# Nanobody replacements at the strand-and-loop face of a DUF1801 protein

The nanobody covers a patch of β-strands and adjoining loops on its target, a DUF1801 domain-containing protein from Bacillales. This surface mixes aromatic rings with positively charged lysine and arginine side chains. All structures and outcomes described here are computed predictions, and none has been checked by experiment.

Target sequence: MNQQVTDYIQNITNESQVEVCKRIRQLIHENIPNVEEQVKYKQAFYSILGKQVCVYFPAKDWINVTLFQAANLEAPAGFFEKSDHADRKTIKIRNGKEFDFDVLAGLFKKLGEAQ

Starting nanobody: QVQLVESGGGMVQPGGSLRLSCAASGFTVRKYWMHWVRRAPGKGPEWVSTIYPDDGETSYADSVEGRFTISRDNAKNTLYLQMNSLKPEDTALYYCAKEIFSDDLDPGDYWGQGTQVTVSS

Predicted complex (target, then binder):
Amino acid sequence: MNQQVTDYIQNITNESQVEVCKRIRQLIHENIPNVEEQVKYKQAFYSILGKQVCVYFPAKDWINVTLFQAANLEAPAGFFEKSDHADRKTIKIRNGKEFDFDVLAGLFKKLGEAQ
Amino acid sequence: QVQLVESGGGMVQPGGSLRLSCAASGFTVRKYWMHWVRRAPGKGPEWVSTIYPDDGETSYADSVEGRFTISRDNAKNTLYLQMNSLKPEDTALYYCAKEIFSDDLDPGDYWGQGTQVTVSS
């Protein structure tokens, strides 16, 4: 576990967002083998062999999660934000809203298998 | 193809302000991570600021946070960097950059020619 990413998460001012980011971090490491983590551009940045696979950051009212190399990923309706960019998917985990972390874990697993 | 043209650089005194522009063509600025990167004399590239696709969330290097503001005008397909309270250490060649995947450090495809900012008394 990278201390830089630990400090990044712990410095988030909204405590509920701290807990959400800890959960996302855990799911990434559980489901994407050999992932490397760092802080880049003030985002939690995840890569495999130098290729970007996922980033997340706390926005004001949500945690923003972006999956790269994601053209073939599928999820229930409404899980991904609308976007014209076919090769990446964005997920917003909104403060105080129910969120299906099992779907997210499955997406991470598929992303890791595509590497 | 993708083209990025930076402008707005110049000489200013410490404490001054400048606004940099980056005119983009060949792609829609709103759909990509866009960055400002700078290269001071004798140094490698230093990330300055990022604006996210769609919603336009922003982030800044610690050295510029509170002084610089990244923004974009989607109708003009143009990226901006408002630089206030400039310091001599902000002296650098400033580039805008289109979204970078983990191994794309080739400025020919993703960076413009740059615009020079010089802060001196």
């Amino acid at each position: 576990m990278n201390q830089q990413v630990t400090d990044y998460i712990q410095n988030i001012t909204n405590e509920s967002q701290v807990e959400v980011c800890k959960r996302i971090r855990q799911l990434i490491h559980e489901n994407i083998p050999n992932v490397e983590e760092q802080v880049k551009y003030k985002q939690a940045f995840y890569s495999i062999l130098g290729k970007q696979v996922c980033v997340y950051f706390p926005a004001k009212d949500w945690i923003n999660v972006t999956l790269f190399q994601a053209a073939n990923l599928e999820a229930p309706a409404g899980f991904f934000e609308k976007s014209d960019h076919a090769d990446r998917k964005t997920i917003k985990i909104r403060n105080g809203k129910e969120f299906d972390f099992d779907v997210l874990a499955g997406l991470f697993k598929k992303l890791g298998e595509a590497q | 193809q993708v083209q990025l043209v930076e402008s707005g650089g110049g000489m200013v005194q410490p404490g001054g302000s400048l606004r940099l522009s980056c005119a983009a063509s060949g792609f829609t600025v709103r759909k990509y991570w866009m960055h400002w990167v700078r290269r001071a004399p004798g140094k490698g590239p230093e990330w300055v600021s990022t604006i996210y696709p769609d919603d336009g969330e922003t982030s800044y290097a610690d050295s510029v946070e509170g002084r610089f503001t990244i923004s974009r005008d989607n109708a003009k397909n143009t990226l901006y960097l408002q630089m206030n309270s400039l310091k001599p250490e902000d002296t650098a060649l400033y580039y805008c950059a289109k979204e970078i995947f983990s191994d794309d450090l080739d400025p020919g495809d993703y960076w413009g020619q740059g615009t020079q900012v010089t802060v001196s008394s």

Numbering is sequential along each chain, and residues belong to the binder unless assigned to the target. At the start, Trp33 in CDR1 lies against target Thr66, Phe68 and Arg88. Asp55 in CDR2 pairs with target Lys92, Glu99 in CDR3 pairs with target Arg88, and framework residues surround target Tyr41 and Lys42. Each candidate is built on and compared with the template, the best design so far.

## Glu99→Asp/Ile100→Leu

Glu99→Asp/Ile100→Leu, both in CDR3, is predicted to stabilize the complex and becomes the template. Asp99 keeps the salt bridge to target Arg88 with a shorter side chain. Whereas Ile100 has no persistent contact, Leu100 rests against target Tyr41 and hydrogen-bonds to it through the backbone. Arg30 also gains a salt bridge to target Asp84, and Trp33 engages target Gln43. Either replacement could be responsible.

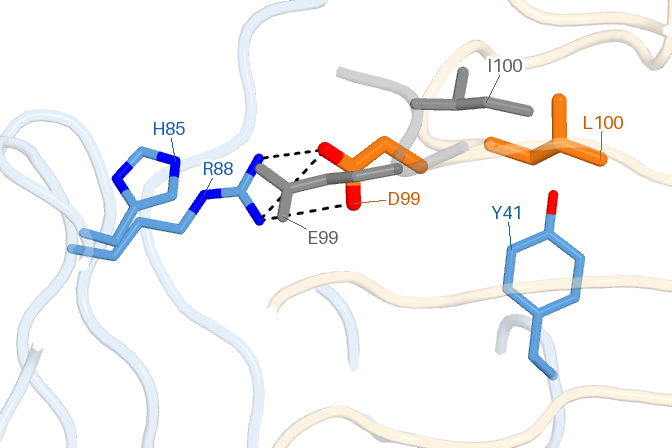
Glu99→Asp/Ile100→Leu, with old side chains in gray, new ones in orange, and target Tyr41, His85 and Arg88 in blue. Each close-up shows one of several predicted models, with close polar atoms joined by dashes; the text follows the consensus of the predictions, so the two can differ.

## Pro53→Glu/Phe101→Thr

Pro53→Glu/Phe101→Thr is predicted to stabilize the complex greatly, and both replacements are carried forward. In CDR2, Glu53 brushes target Arg88 and Thr90, where proline has no lasting contact. Thr101 gives up phenylalanine's packing against target Phe45, Gln52 and Phe68 and a backbone hydrogen bond to target Lys40, retaining only light contact.

Hydrogen bonds form from the Lys31 backbone to target His85 and from Tyr52 to target Gln43, while the recently gained Arg30 and Trp33 contacts disappear. An acid near arginine and a smaller CDR3 side chain may let the loops settle better, though their contributions cannot be separated.

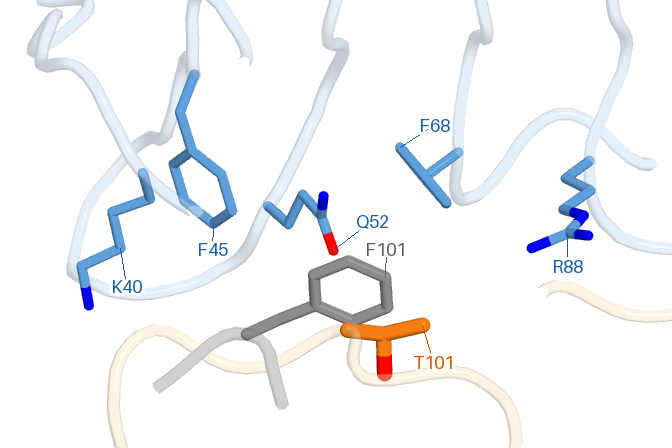
Phe101→Thr with target Lys40, Phe45, Gln52, Phe68 and Arg88.

## Glu53→Asp/Asp55→Thr

A large destabilization is predicted for Glu53→Asp/Asp55→Thr. The shorter Asp53 no longer reaches target Arg88 or Thr90. Thr55 still leans on target Trp62 but cannot form the salt bridge to target Lys92, and the Lys31 backbone bond is lost. Weaker charge pairing along CDR2 is a plausible cause.

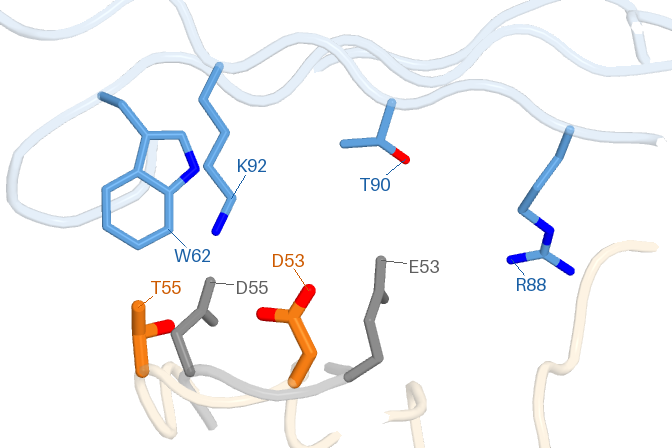
Glu53→Asp/Asp55→Thr with target Trp62, Arg88, Thr90 and Lys92.

## Asp55→Gly/Ser59→Thr

Asp55→Gly/Ser59→Thr is predicted to destabilize the complex. Glycine removes both the packing against target Trp62 and the salt bridge to target Lys92. Further along CDR2, Thr59 sits more firmly against target Lys42 than serine does, apparently without compensating.

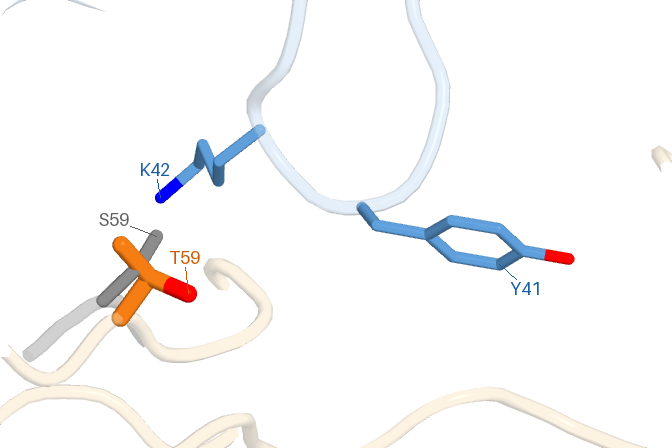
Ser59→Thr beside target Tyr41 and Lys42.

## Asp54→Glu/Leu100→Ile

With Asp54→Glu/Leu100→Ile, predicted stability is essentially unchanged, and the template stays. Neither acid at CDR2 position 54 holds a contact with the target, and isoleucine covers target Tyr41 as leucine does. The Lys31 backbone bond disappears here too, suggesting that its loss need not be costly.

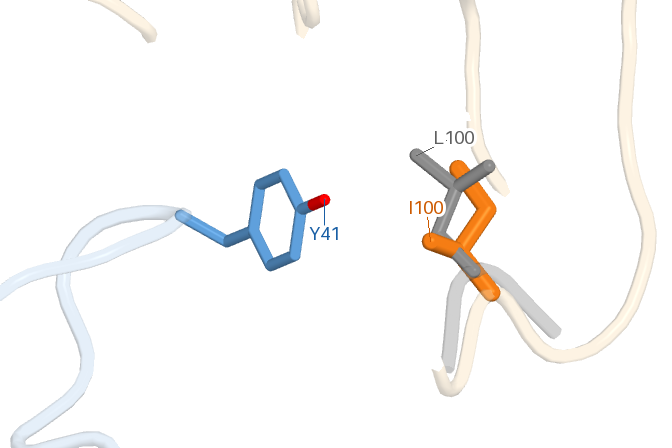
Leu100→Ile beside target Tyr41.

## Ser59→Thr/Leu105→Phe

The candidate carrying Ser59→Thr/Leu105→Phe is predicted to form a less stable complex. Thr59, like serine, only grazes target Tyr41 and Lys42. In CDR3, Leu105 lies against target Tyr41, but Phe105 finds no steady partner. The larger, rigid ring may not fit the space that leucine occupies.

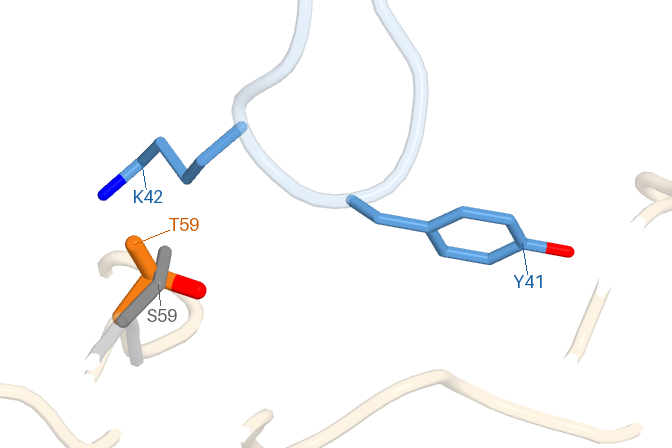
Ser59→Thr with target Tyr41 and Lys42.

## Asp99→Glu/Ser102→Glu

Together, Asp99→Glu/Ser102→Glu are predicted to destabilize the complex. Position 99 keeps its salt bridge to target Arg88. Position 102, also in CDR3, trades a backbone hydrogen bond to target Tyr41 for glancing contacts with target Lys40, Phe45, Gly50 and Lys51. That exchange may loosen the loop, despite added packing between Ser59 and target Lys42.

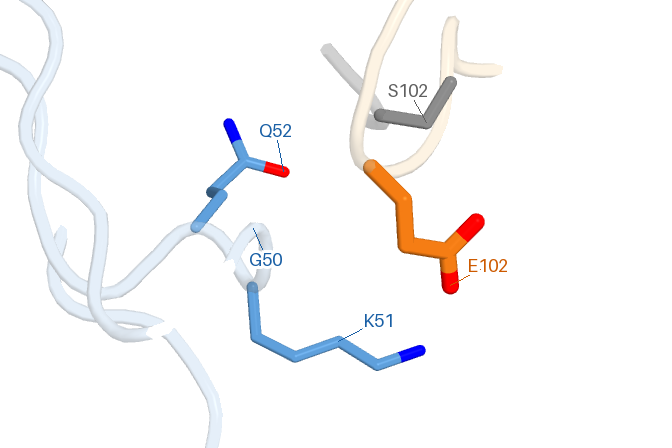
Ser102→Glu with target Gly50, Lys51 and Gln52.

## Asp55→Gly/Asp99→Glu

Destabilization is the prediction for Asp55→Gly/Asp99→Glu. Gly55 again loses target Trp62 and Lys92, and the Lys31 backbone bond goes, while Glu99 remains paired with target Arg88. Both glycine candidates fare worse, which points toward the Asp55 side chain, although each carries a second replacement.

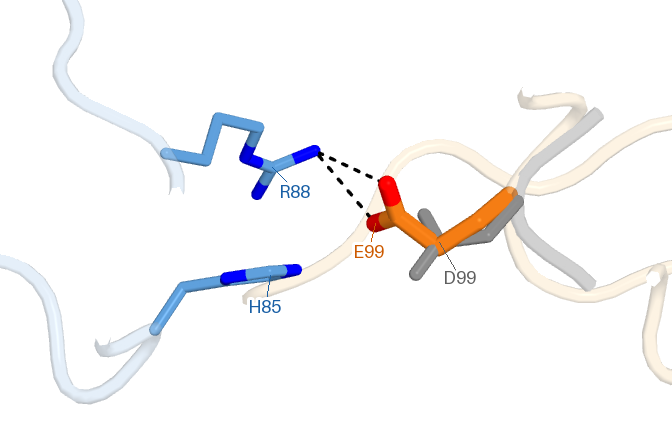
Asp99→Glu near target His85 and Arg88.

## Tyr52→Phe/Asp55→Glu

Tyr52→Phe/Asp55→Glu is predicted to destabilize the complex severely. Phe52 still meets target Phe57 but lacks the hydroxyl for bonding to target Gln43. Glu55 forms salt bridges with target Lys92 and Arg94, yet leaves target Trp62. The Lys31 backbone bond and Trp33's contact with target Arg88 also vanish. An extra charge pair seems a poor substitute for a close-fitting CDR2.

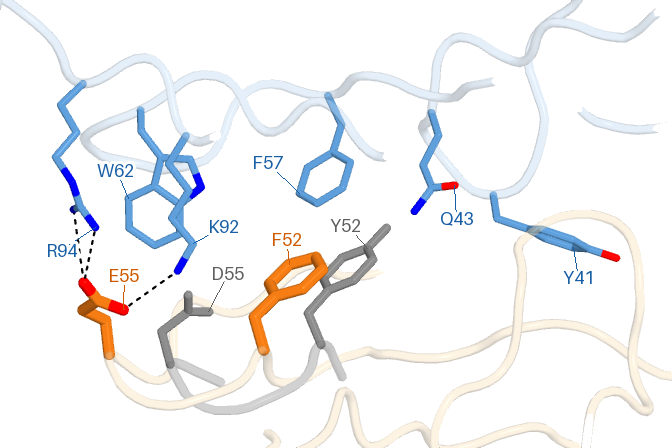
Tyr52→Phe/Asp55→Glu with target Gln43, Phe57, Trp62, Lys92 and Arg94.

## Asp55→Asn/Leu100→Thr

Introducing Asp55→Asn/Leu100→Thr is predicted to destabilize the complex. Asparagine preserves aspartate's shape and its contact with target Trp62, but has no charge to pair with target Lys92. The smaller, polar Thr100 leaves target Tyr41 and merely skims target Arg88. Asp99 gains a hydrogen bond to target His85 as Lys31 loses its own. The missing charge and nonpolar packing may both matter.

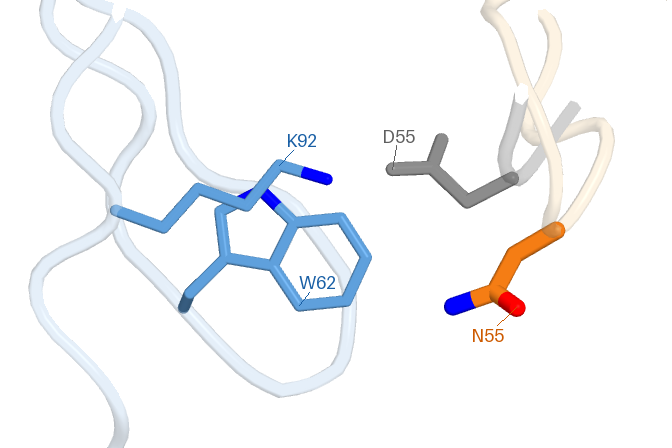
Asp55→Asn with target Trp62 and Lys92.

## Asp99→Glu/Thr101→Phe

Asp99→Glu/Thr101→Phe restores two starting residues and is predicted to destabilize the complex. The salt bridge to target Arg88 persists, and Phe101 makes fuller contact with target Phe68 than threonine does. These contacts do not explain the result, although it agrees with the earlier gains from the opposite replacements.

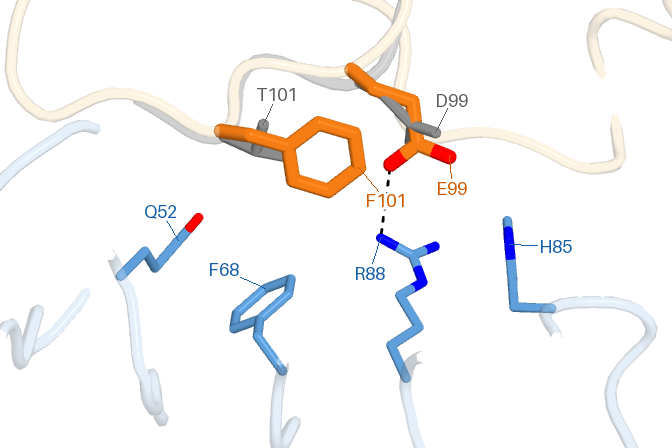
Asp99→Glu/Thr101→Phe with target Gln52, Phe68, His85 and Arg88.

## Trp33→Phe/Asp99→Glu

For Trp33→Phe/Asp99→Glu, the predicted destabilization is large. In the template, Trp33 spans target Val55, Thr66, Phe68 and Arg88, and Asp99 pairs with that arginine. The candidate cannot be placed reliably, so its contacts are unknown. Other candidates with Glu99 suffer less, which casts suspicion on the smaller ring at position 33.

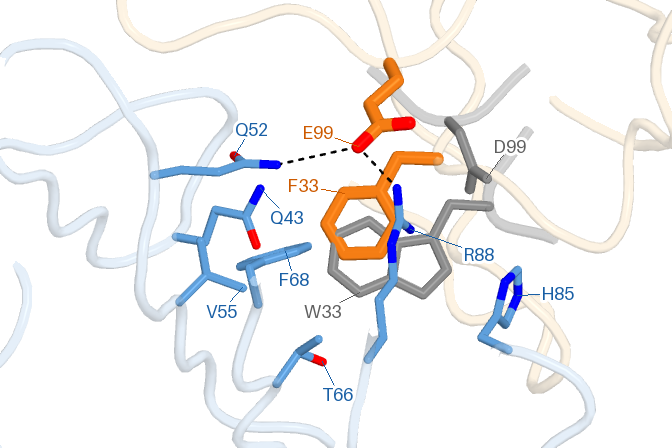
Trp33→Phe/Asp99→Glu with target Val55, Thr66, Phe68 and Arg88.

## Ser59→Val/Asp99→Gly

Ser59→Val/Asp99→Gly is predicted to destabilize the complex strongly. Val59 adds packing against target Lys42, but Gly99 cannot form the salt bridge to target Arg88. Trp33 also loses that arginine, and the Lys31 backbone bond disappears. The acid at position 99 may therefore help hold the arginine against the tryptophan.

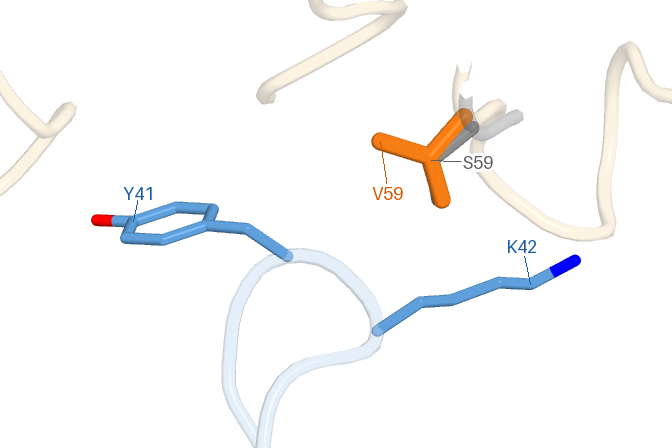
Ser59→Val beside target Tyr41 and Lys42.

## Lys31→Gln/Thr101→Ala

The complex is predicted to be destabilized by Lys31→Gln/Thr101→Ala. In CDR1, position 31 exchanges its backbone bond to target His85 for a hydrogen bond to target Asp84. Ala101 stays near target Gln52 but loses threonine's light contact with target Phe68. These modest shifts leave the cause unclear.

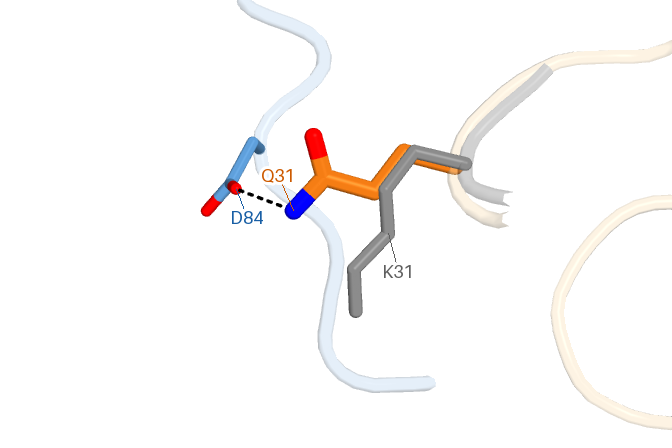
Lys31→Gln beside target Asp84.

## Lys31→Asp/Trp33→Phe

Lys31→Asp/Trp33→Phe is predicted to destabilize the complex greatly. Asp31 touches target His85 without the backbone bond. Phe33 retains target Val55 and Phe68 but loses target Thr66 and Arg88, suggesting that one ring cannot cover what the indole does. New contacts from Tyr52 to target Gln43 and Glu53 to target Thr90 do not rescue the candidate.

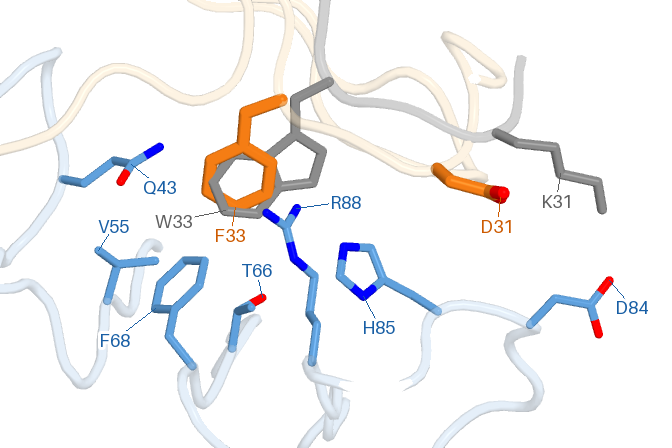
Lys31→Asp/Trp33→Phe with target Val55, Thr66, Phe68, His85 and Arg88.

## Lys31→Asn/Trp33→Gln

Severe destabilization is predicted with Lys31→Asn/Trp33→Gln. Asn31 loses the backbone bond and only brushes target Asp84 and His85. Gln33 replaces tryptophan's broad packing with faint contacts to target Gln43 and Arg88. A flexible amide probably offers too little surface for this partly nonpolar patch.

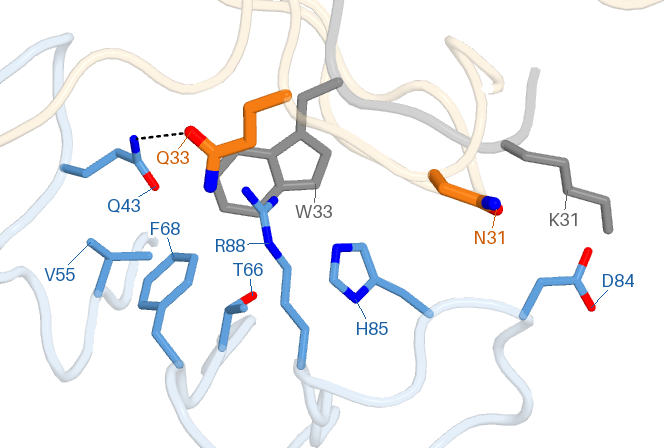
Lys31→Asn/Trp33→Gln with target Gln43, Phe68, Asp84, His85 and Arg88.

## Tyr32→Ala/Trp33→Phe

Tyr32→Ala/Trp33→Phe is predicted to destabilize the complex sharply. It removes the CDR1 ring that rests on target His85 and shrinks its neighbor. No trustworthy binding arrangement emerges, so new contacts cannot be assigned. Every candidate lacking Trp33 fares far worse, whatever its other replacement.

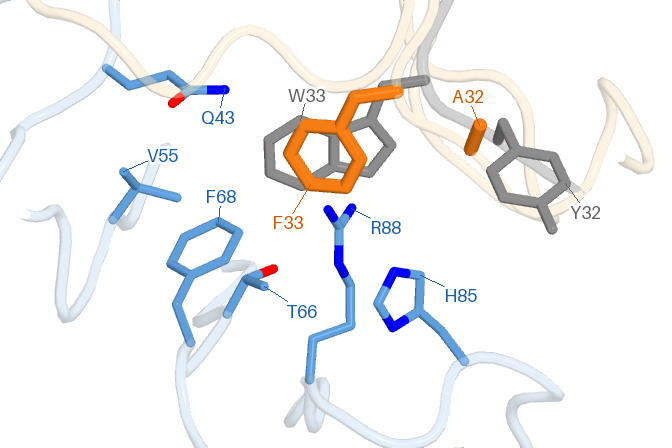
Tyr32→Ala/Trp33→Phe with target Val55, Thr66, Phe68, His85 and Arg88.

## Leu100→Ile/Pro107→Glu

Leu100→Ile/Pro107→Glu is predicted to stabilize the complex and becomes the template. Ile100 keeps the packing against target Tyr41, and neither residue at CDR3 position 107 makes a steady target contact. Nearby, Asp103 gains a hydrogen bond to target Gln38. Since the earlier Leu100→Ile candidate is neutral, replacing proline may help by letting the loop adjust, but no candidate tests this alone.

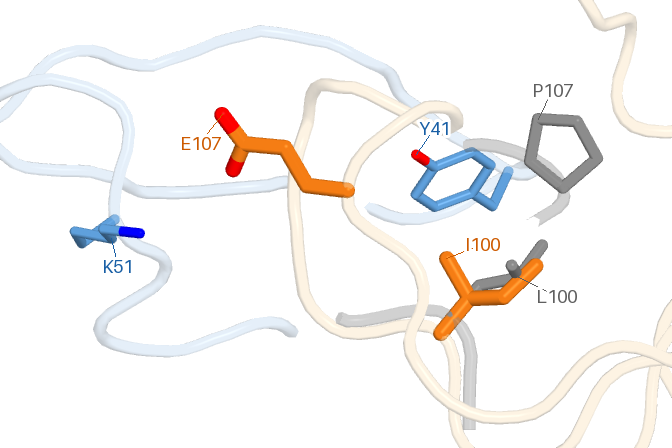
Leu100→Ile/Pro107→Glu with target Tyr41 and Lys51.

## Pro53→Glu/Glu99→Asp/Phe101→Thr/Pro107→Glu

This last template is the best design overall, with a confidently modelled interface and a complex predicted to be far more stable than the starting one. It carries Glu53, Asp99, Thr101 and Glu107, while position 100 returns to its original isoleucine.

Final nanobody: QVQLVESGGGMVQPGGSLRLSCAASGFTVRKYWMHWVRRAPGKGPEWVSTIYEDDGETSYADSVEGRFTISRDNAKNTLYLQMNSLKPEDTALYYCAKDITSDDLDEGDYWGQGTQVTVSS

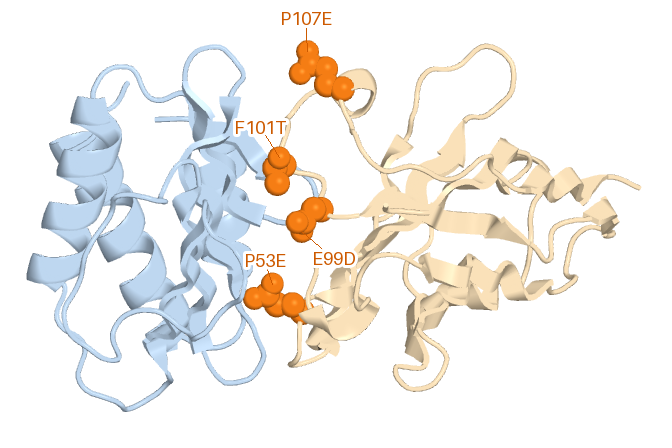
The whole final complex, with the target in pale blue, the binder in pale orange, and side chains that differ from the start as orange spheres.

## What the target wants from a binder

The predictions favor tryptophan at position 33, covering target Thr66, Phe68 and Arg88, with acids of suitable length nearby. In the final model, Glu53 and Asp99 both pair with target Arg88, while Asp55 joins target Lys92 and Trp62. Tyr52 supplies a hydrogen bond to target Gln43, and Lys31 and Tyr32 hold target His85.

Around target Tyr41, the favored residues are aliphatic, with leucine or isoleucine at 100 and leucine at 105, supported by the Ser102 backbone. Threonine at 101 and glutamate at 107 accompany predicted gains despite little or no direct contact. Framework Trp47, Tyr60, Asp62 and Glu65 engage target Lys42, but their tolerance for change is unexplored.

The predictions disfavor shrinking Trp33, removing the charge at 55 or 99, lengthening either aspartate, dropping the Tyr52 hydroxyl, and placing phenylalanine at 101 or 105. Because all replacements come in pairs, each single-position preference is an inference, best supported for Trp33 and Asp55.